# Mutating a minibinder against a ferredoxin–NADP reductase

The target is ferredoxin–NADP reductase from Oenococcus oeni.

Target sequence: MDNEIFDIAIIGAGPAGLFAQFYAGLRELKTALIEATPRIGGQITALYPEKTILDVAGFLGISGRDLVNELKLQTDLVDSKTFLNSEVTNLKKIASHFEIEINHHASFLAKSVIIASGNGSFSPRKIDVPGSSEAEQSGMLTYLLPGLSEVADKDFAVVGGGNTAVDYAVELIDHDCHVSLIHRRDNFRAMESSVTKLKNSRRTNFLTPMKITGLSPKKEKLEIELQSVPDGAVKRVSVDRLIGGFGFTASSRTINQWEEFPEQFNQGFLTNEAQMTSIAGIFAIGDASIYPGKSDLIATAFGEAPTAINQAVNYFDPDRGGPQHSTSLNKKEVFKHDRIKSRYNS

Starting binder: SEKVTIRIEGDSPEALEKALYEIFERALELGGEVYIEWEGNELTIEVEGLPKEALERIKELAEKIARETGVKVKIRIKEEK

Co-folded model of the target and the binder:
């Protein structure tokens, strides 16, 4: 991550960001799509995945989940990078580039930035108990899943009672971790099939109804102090990592802390006709943008994305030339992709 | 600090979506933190990080939407401690 310079960093993996990533791939640009949550789809995935959406061009009604799946199929056609579980915590201009800070510690460079984060940034909801700040600074308390390639047989705790916590626990047991699932109630507000999977796994230990009352990072393990909700009995457990699964909040506060913070009007970034913000090289699309006559529709965002991408190229590489027509895409490369072959042959 | 919990129930997905967007957008405009959960015909919205007066304005908005769209709304303002 530290050695990479991207042409475009796209912040937010809702419909606008996903289409921008796809279109940038058609322009053969090196892009980073950055999403704070574990899933693409943004507001659709978080709020209404099963709702039928009637006003997306090309579909006679499509569920939010299916729309996101179709957009993913488009991004799979192109060679691009997606960084999930990655909150943009700062944006800074350095010479002719932008430095994008991820999760307060990692960073990379991009020649231009597209803000596609909707009405604000999504940030994890955090626990606040004695020792939580120290645990977070040590890296033993996090709010996003770690890289999963080398986590087998580690002891995780996950705290929370909703889909975020249950999804984290399922991912961890699927990668051969041991998981203590902590919640103040015996019932989880999450998908029944996922909860049943956890209940049927020998790798899951339910610590409910309990609440966390303190955290103490030790040399190699995190000590978690728990209190039984019914009777106040105290219990201590020791794990390699604690992950807070309290879901995500939508807030303008994190973006307001960026060193490069473009001018806003009514919670949207004011843009010109090129989708450029008040800061040269930073663009905004979708619900993150505002301009006279703007309609906050997915269809509008799909039109804004190509404009922003092409104007970003004009900004950092004006000699590159104009956009190619989409029908000029190399058909041999397209037909090598198994998913396109399947759609055309069925 | 205080939070408002708004539970909205209705048979019309369009009415629930309208309620969600209006409450969500207003809470963000005021600088609040918003948690949202949608399950079937029931929508739960929690708003926090706002002064009591702003939370009352969110409550009044939810009640107005209920009158306009016919969704059933149950609202609780609760002190968090």

All structures and binding effects here are computed estimates that only experiments could confirm.

## Mutant 1: P13Y, E37Q

The P13Y and E37Q changes seem to do nothing for predicted binding. The starting binder, our first reference, cannot be placed reliably on the target. Adding an aromatic ring to its helix 1 and removing a charge from its strand 2 leaves the placement just as uncertain, so neither mutation is kept.

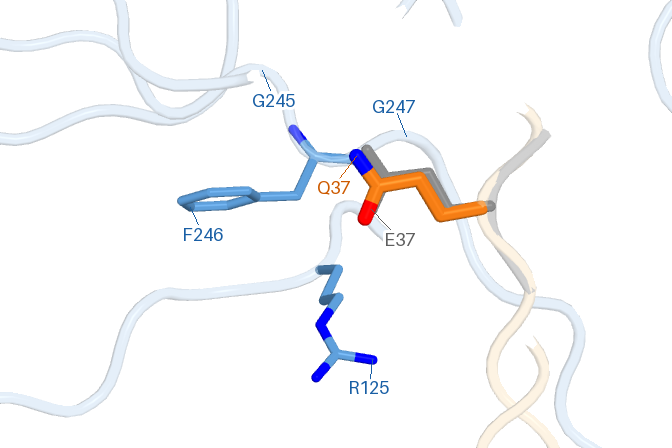
E37Q, with the old binder laid onto the new pose, the old side chain gray, the new one orange, and target Arg125, Gly245, Phe246 and Gly247 blue. Here and below, any dashes link polar atoms that lie close in one sampled model; only those that persist from model to model count as bonds in the text.

## Mutant 2: F24L, Y35F

The modeled complex suggests that F24L with Y35F, versus the reference, does not change binding. Helix 1 gets a smaller hydrophobic side chain and strand 2 loses a hydroxyl, but no dependable binding mode emerges. The reference stands.

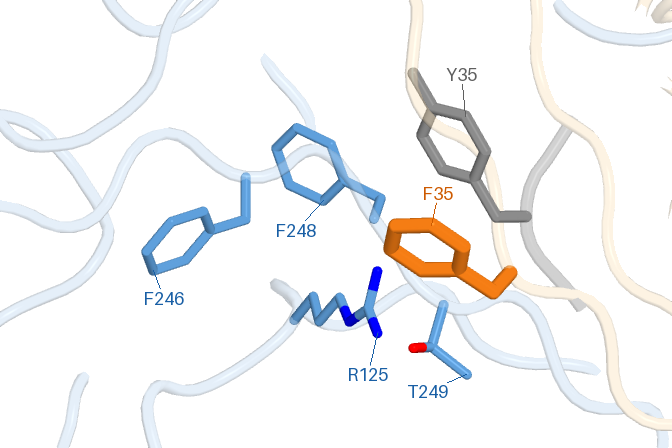
Y35F with target Arg125, Phe246, Phe248 and Thr249.

## Mutant 3: F24L, T44E

The F24L, T44E mutant's predicted grip is no tighter or looser than before. With an acid on binder strand 3 accompanying the leucine, there are still no trustworthy contacts to interpret. The pair is dropped.

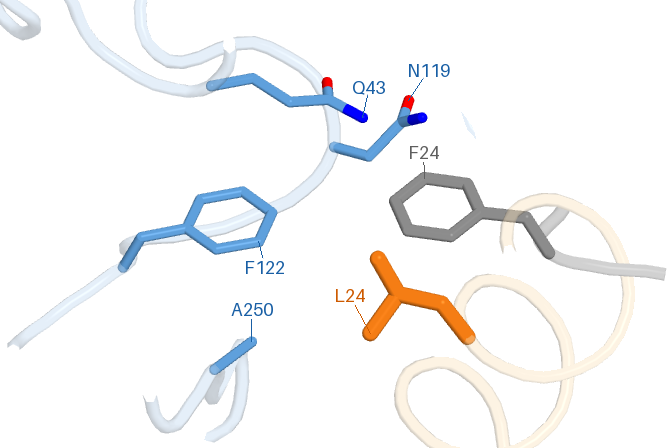
F24L with target Gln43, Asn119, Phe122 and Ala250.

## Mutant 4: F24L, W38Y

When it comes to F24L with W38Y, predicted binding stays where it was. Both side chains shrink, one on helix 1 and one on strand 2, and the binder's position remains unresolved. Despite the tie, this mutant becomes the reference, carrying Leu24 and Tyr38 forward.

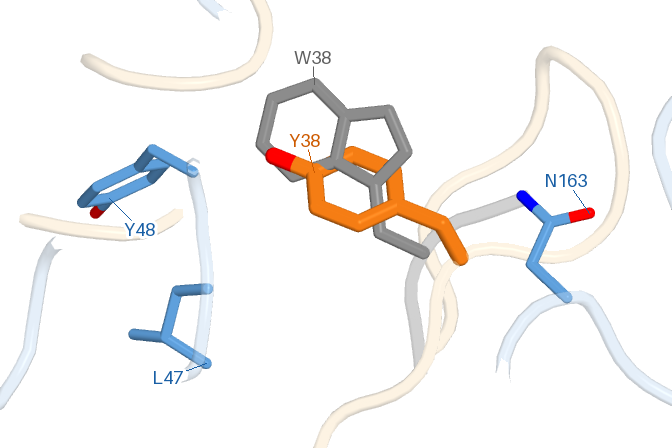
W38Y, with the old binder laid onto the new pose, and target Leu47, Tyr48 and Asn163.

## Mutant 5: E37D, Y38W

The model says E37D and Y38W leave binding as poor as before. Shortening the acid and restoring tryptophan on binder strand 2 produces no credible interface, and the reference is unchanged.

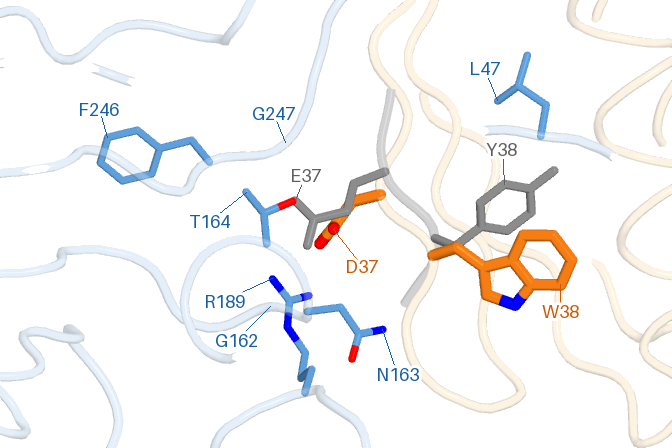
E37D and Y38W with target residues including Leu47, Asn163, Arg189 and Gly247.

## Mutant 6: Y38W, E39D

The Y38W and E39D changes appear to make no difference to computed binding. The shortened acid now lies on the other side of the binder's tryptophan, and docking is still uncertain. Neither is kept.

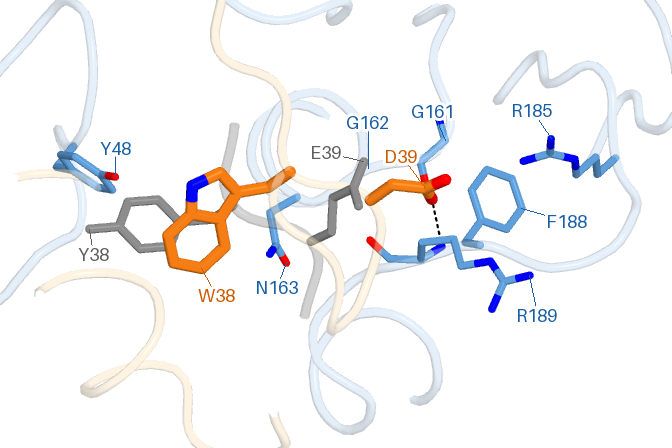
Y38W and E39D with target residues including Tyr48, Asn163, Arg185 and Arg189.

## Mutant 7: Y38W, T44W

Modeling suggests that Y38W with T44W binds no differently from the reference. Large aromatic rings on strands 2 and 3 do not settle the binder onto a site, so mutant 4 remains the reference.

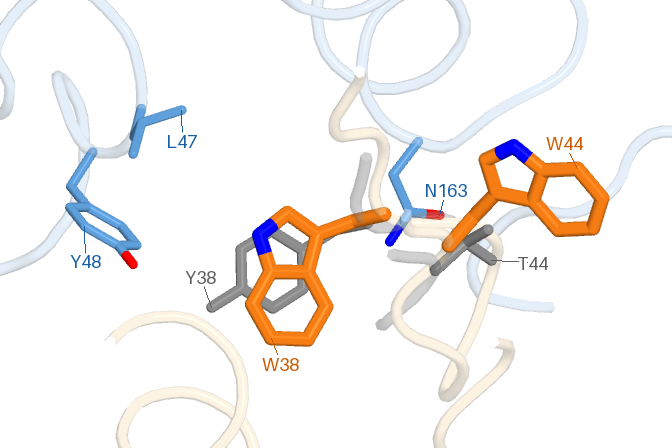
Y38W and T44W with target Leu47, Tyr48 and Asn163.

## Mutant 8: Y21W, E25R, E29Y

The Y21W, E25R, E29Y mutant's predicted grip is far tighter than before. A defined complex appears, with the mutations on successive turns of binder helix 1. Trp21 rests against target Gln43, Leu47, Tyr48, Asn119 and Phe122, and hydrogen-bonds to that tyrosine. Binder Arg25 forms a salt bridge with target Asp296, while binder Tyr29 lies against target Gln267.

The larger indole plausibly covers this partly hydrophobic patch better, and replacing glutamate with arginine may turn repulsion from target Asp296 into attraction. Because the mutations arrive together, none can take the credit alone. This mutant becomes the reference.

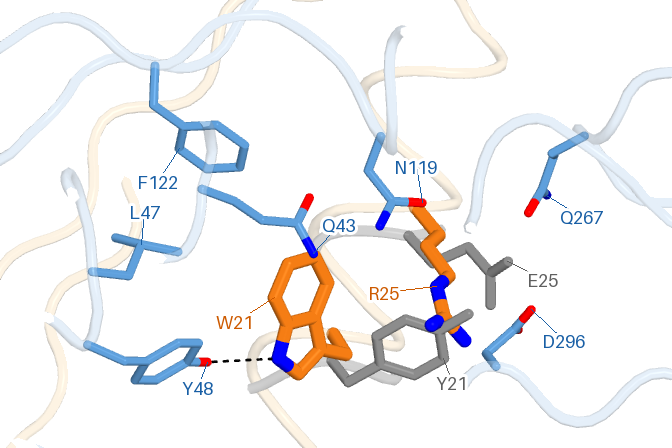
Y21W and E25R with target Gln43, Leu47, Tyr48, Asn119, Phe122, Gln267 and Asp296.

## Mutant 9: W21R

With W21R, predicted binding stays about where it was. The tryptophan's packing and hydrogen bond give way to salt bridges from binder Arg21 to target Asp287 and Asp296. Binder Arg25 gains hydrogen bonds to the target backbone at Asn266 and Asp287, and the backbone of binder Leu28 bonds to target Ser252. Meanwhile, binder Glu42 and Glu46 lose their salt bridges to target Arg189 and Arg125, respectively.

Gains and losses may roughly cancel, as this position seems able to reach either a packing surface or nearby acids. Trp21 stays in the reference.

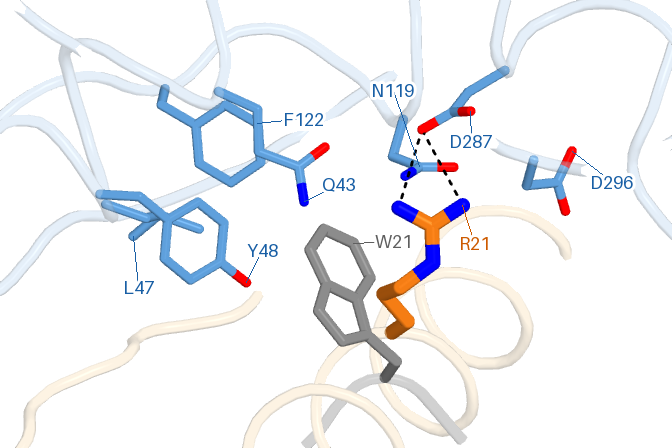
W21R with target residues including Leu47, Tyr48, Phe122, Asp287 and Asp296.

## Mutant 10: R25E, Y29E, Y38W

The model says R25E, Y29E and Y38W greatly weaken the interface. In the reference, binder Arg25 pairs with target Asp296, binder Tyr29 touches target Gln267, and binder Tyr38 meets target Asn163 through packing and a backbone hydrogen bond. Reverting all three to their starting residues leaves no reliable complex.

Binder Trp21 is still present, so it is not sufficient in this background. Returning acids to the neighborhood of target Asp296 may contribute, though no reversion is isolated. The mutant is discarded.

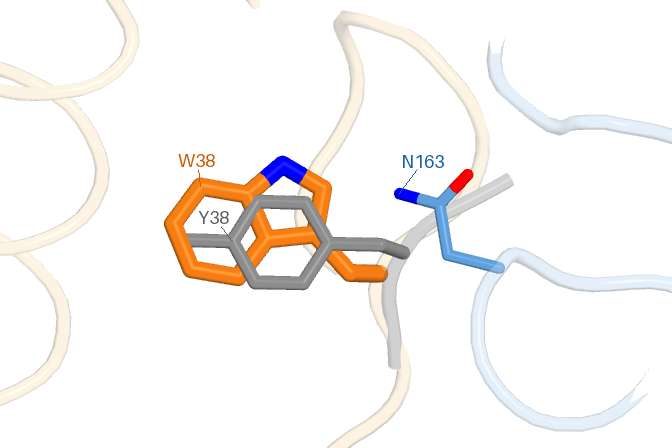
Y38W with target Asn163.

## Mutant 11: E37T, N41Y

The E37T, N41Y mutant's computed grip is far looser than before, and its placement becomes uncertain. In the reference, Glu37 on binder strand 2 sits against target Gly247, and the binder's loop residue Asn41 only grazes target Met191. These modest contacts do not explain so large a loss, and either mutation could be responsible. Neither is kept.

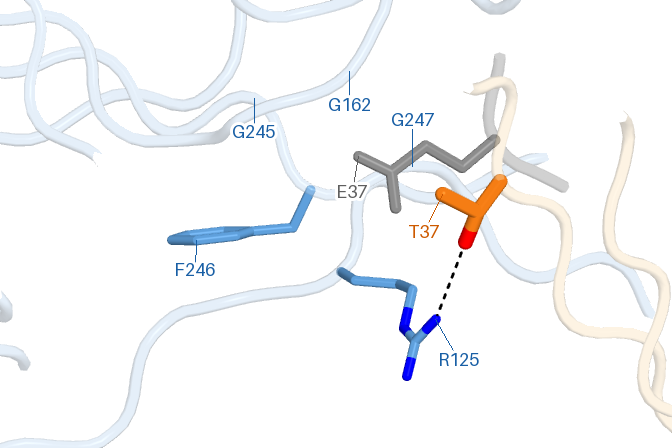
E37T with target Arg125, Gly162, Gly245, Phe246 and Gly247.

## Mutant 12: I36F, Y38F, K59A

The I36F, Y38F and K59A changes seem to have little net effect on predicted binding. Binder Phe36 keeps the isoleucine's backbone hydrogen bond to target Phe248 and adds packing against target Leu47, Phe122 and Phe248. Binder Phe38 keeps the backbone bond to target Asn163, but its packing shifts to target Tyr48. Binder position 59, on helix 2, makes no lasting contact either way.

Elsewhere, binder Arg25, Tyr29 and Gly31 gain contacts with target Gln267, Gln264 and Arg253, respectively, while binder Glu17 and Trp21 lose theirs with target Tyr48. Contacts look redistributed rather than improved, and mutant 8 remains the reference.

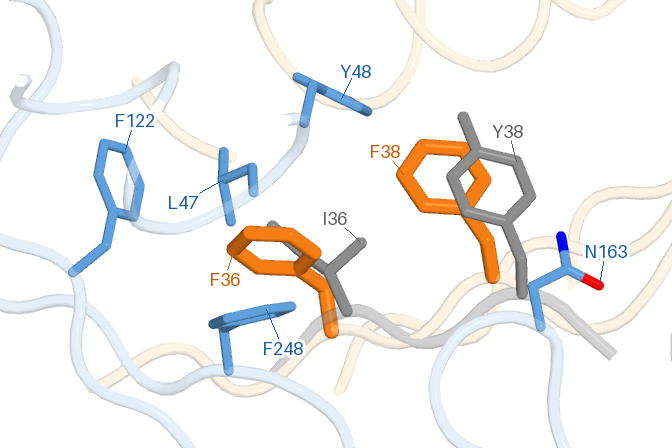
I36F and Y38F with target Leu47, Tyr48, Phe122, Asn163 and Phe248.

## Mutant 13: Y38F, V71I

The modeled complex suggests that Y38F with V71I leaves binding about level with the reference. Binder Phe38 again leans on target Tyr48 while holding its backbone bond to target Asn163, which suggests the hydroxyl is dispensable. Neither valine nor isoleucine at binder loop position 71 engages the target consistently. The pair is not carried forward.

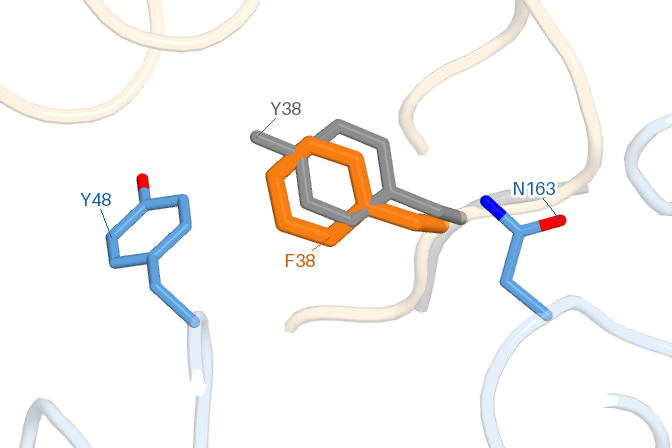
Y38F with target Tyr48 and Asn163.

## Mutant 14: I36F

When it comes to I36F alone, predicted binding gets slightly better. Where binder Ile36 offers only a backbone hydrogen bond to target Phe248, phenylalanine also nestles among target Leu47, Phe122 and Phe248. Its ring probably fills this hydrophobic patch more completely.

Binder Arg25 gains contact with target Gln267, but binder Trp21 loses its packing and hydrogen bond with target Tyr48, which may limit the benefit. The small gain is not evident alongside Y38F and K59A in mutant 12. The single mutant becomes the reference.

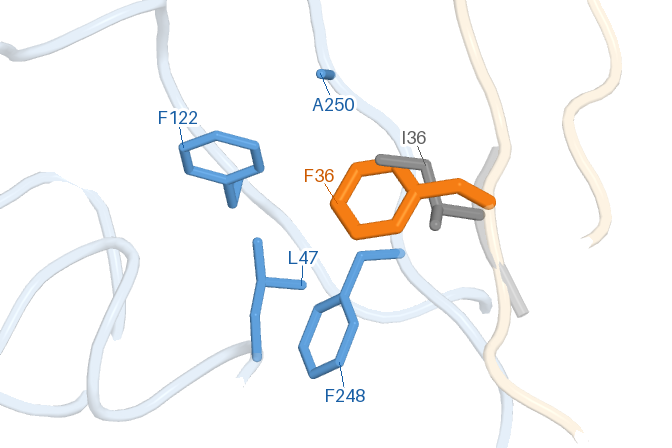
I36F with target Leu47, Phe122, Phe248 and Ala250.

## Mutant 15: F36W, Y38F, K59A

The model says F36W, Y38F and K59A leave the interface about as strong as before. Binder Trp36 retains the phenylalanine's contacts and extends to target Thr249 and Ala250. Binder Phe38 keeps its hold on target Asn163 and adds target Tyr48, while binder Ala59, like the lysine, has no steady partner.

Binder Glu17, Leu20 and Leu28 gain packing with target Lys51, Tyr48 and Phe122, respectively, and binder Arg7 is no longer close to the like-charged target Arg189. However, binder Trp21 loses touch with target Asn119 and Phe122, so the two tryptophans may compete for one surface. The reference stands.

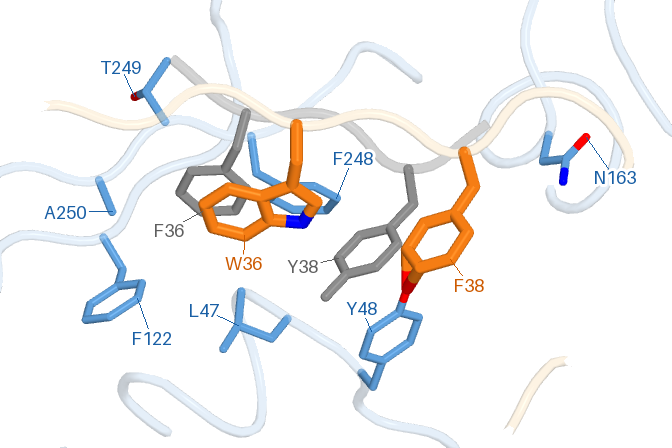
F36W and Y38F with target Leu47, Tyr48, Phe122, Asn163, Phe248, Thr249 and Ala250.

## The resulting design

Mutant 14 is the best overall, carrying Y21W, F24L, E25R, E29Y, I36F and W38Y. Its predicted binding is far better than the starting binder's, though the interface is modeled with only moderate confidence.

Final binder: SEKVTIRIEGDSPEALEKALWEILRRALYLGGEVYFEYEGNELTIEVEGLPKEALERIKELAEKIARETGVKVKIRIKEEK

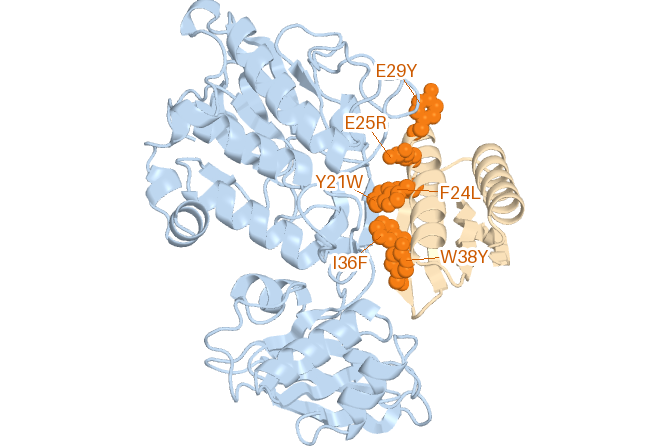
The whole final complex, with the target pale blue, the binder pale orange and the side chains that differ from the start as orange spheres.

## What the predictions favor

The predictions favor a binder that presents a helix and a strand together. On binder helix 1, they favor tryptophan at 21 against target Leu47 and Phe122, a positive charge at 25 facing target Asp296, and tyrosine at 29 beside target Gln267, a combination supported as a set. Arginine at 21 does about as well, apparently by reaching target acids. Binder Leu24 and Leu28 add nonpolar packing.

Binder strand 2 attaches through backbone hydrogen bonds from Val34, Phe36 and Tyr38 to target Ala250, Phe248 and Asn163, respectively. Phenylalanine at 36 is slightly preferred to isoleucine, while tryptophan, tested only with other mutations, shows no further gain. Tyrosine or phenylalanine seems acceptable at 38. Binder acids complete the interface, with Glu39 and Glu42 pairing with target Arg189, and binder Glu17 with target Lys51.

The predictions argue against restoring the binder's acids at 25 and 29 together with Trp38, and against combining Thr37 with Tyr41. They also suggest that extra contacts bring little when they displace existing ones.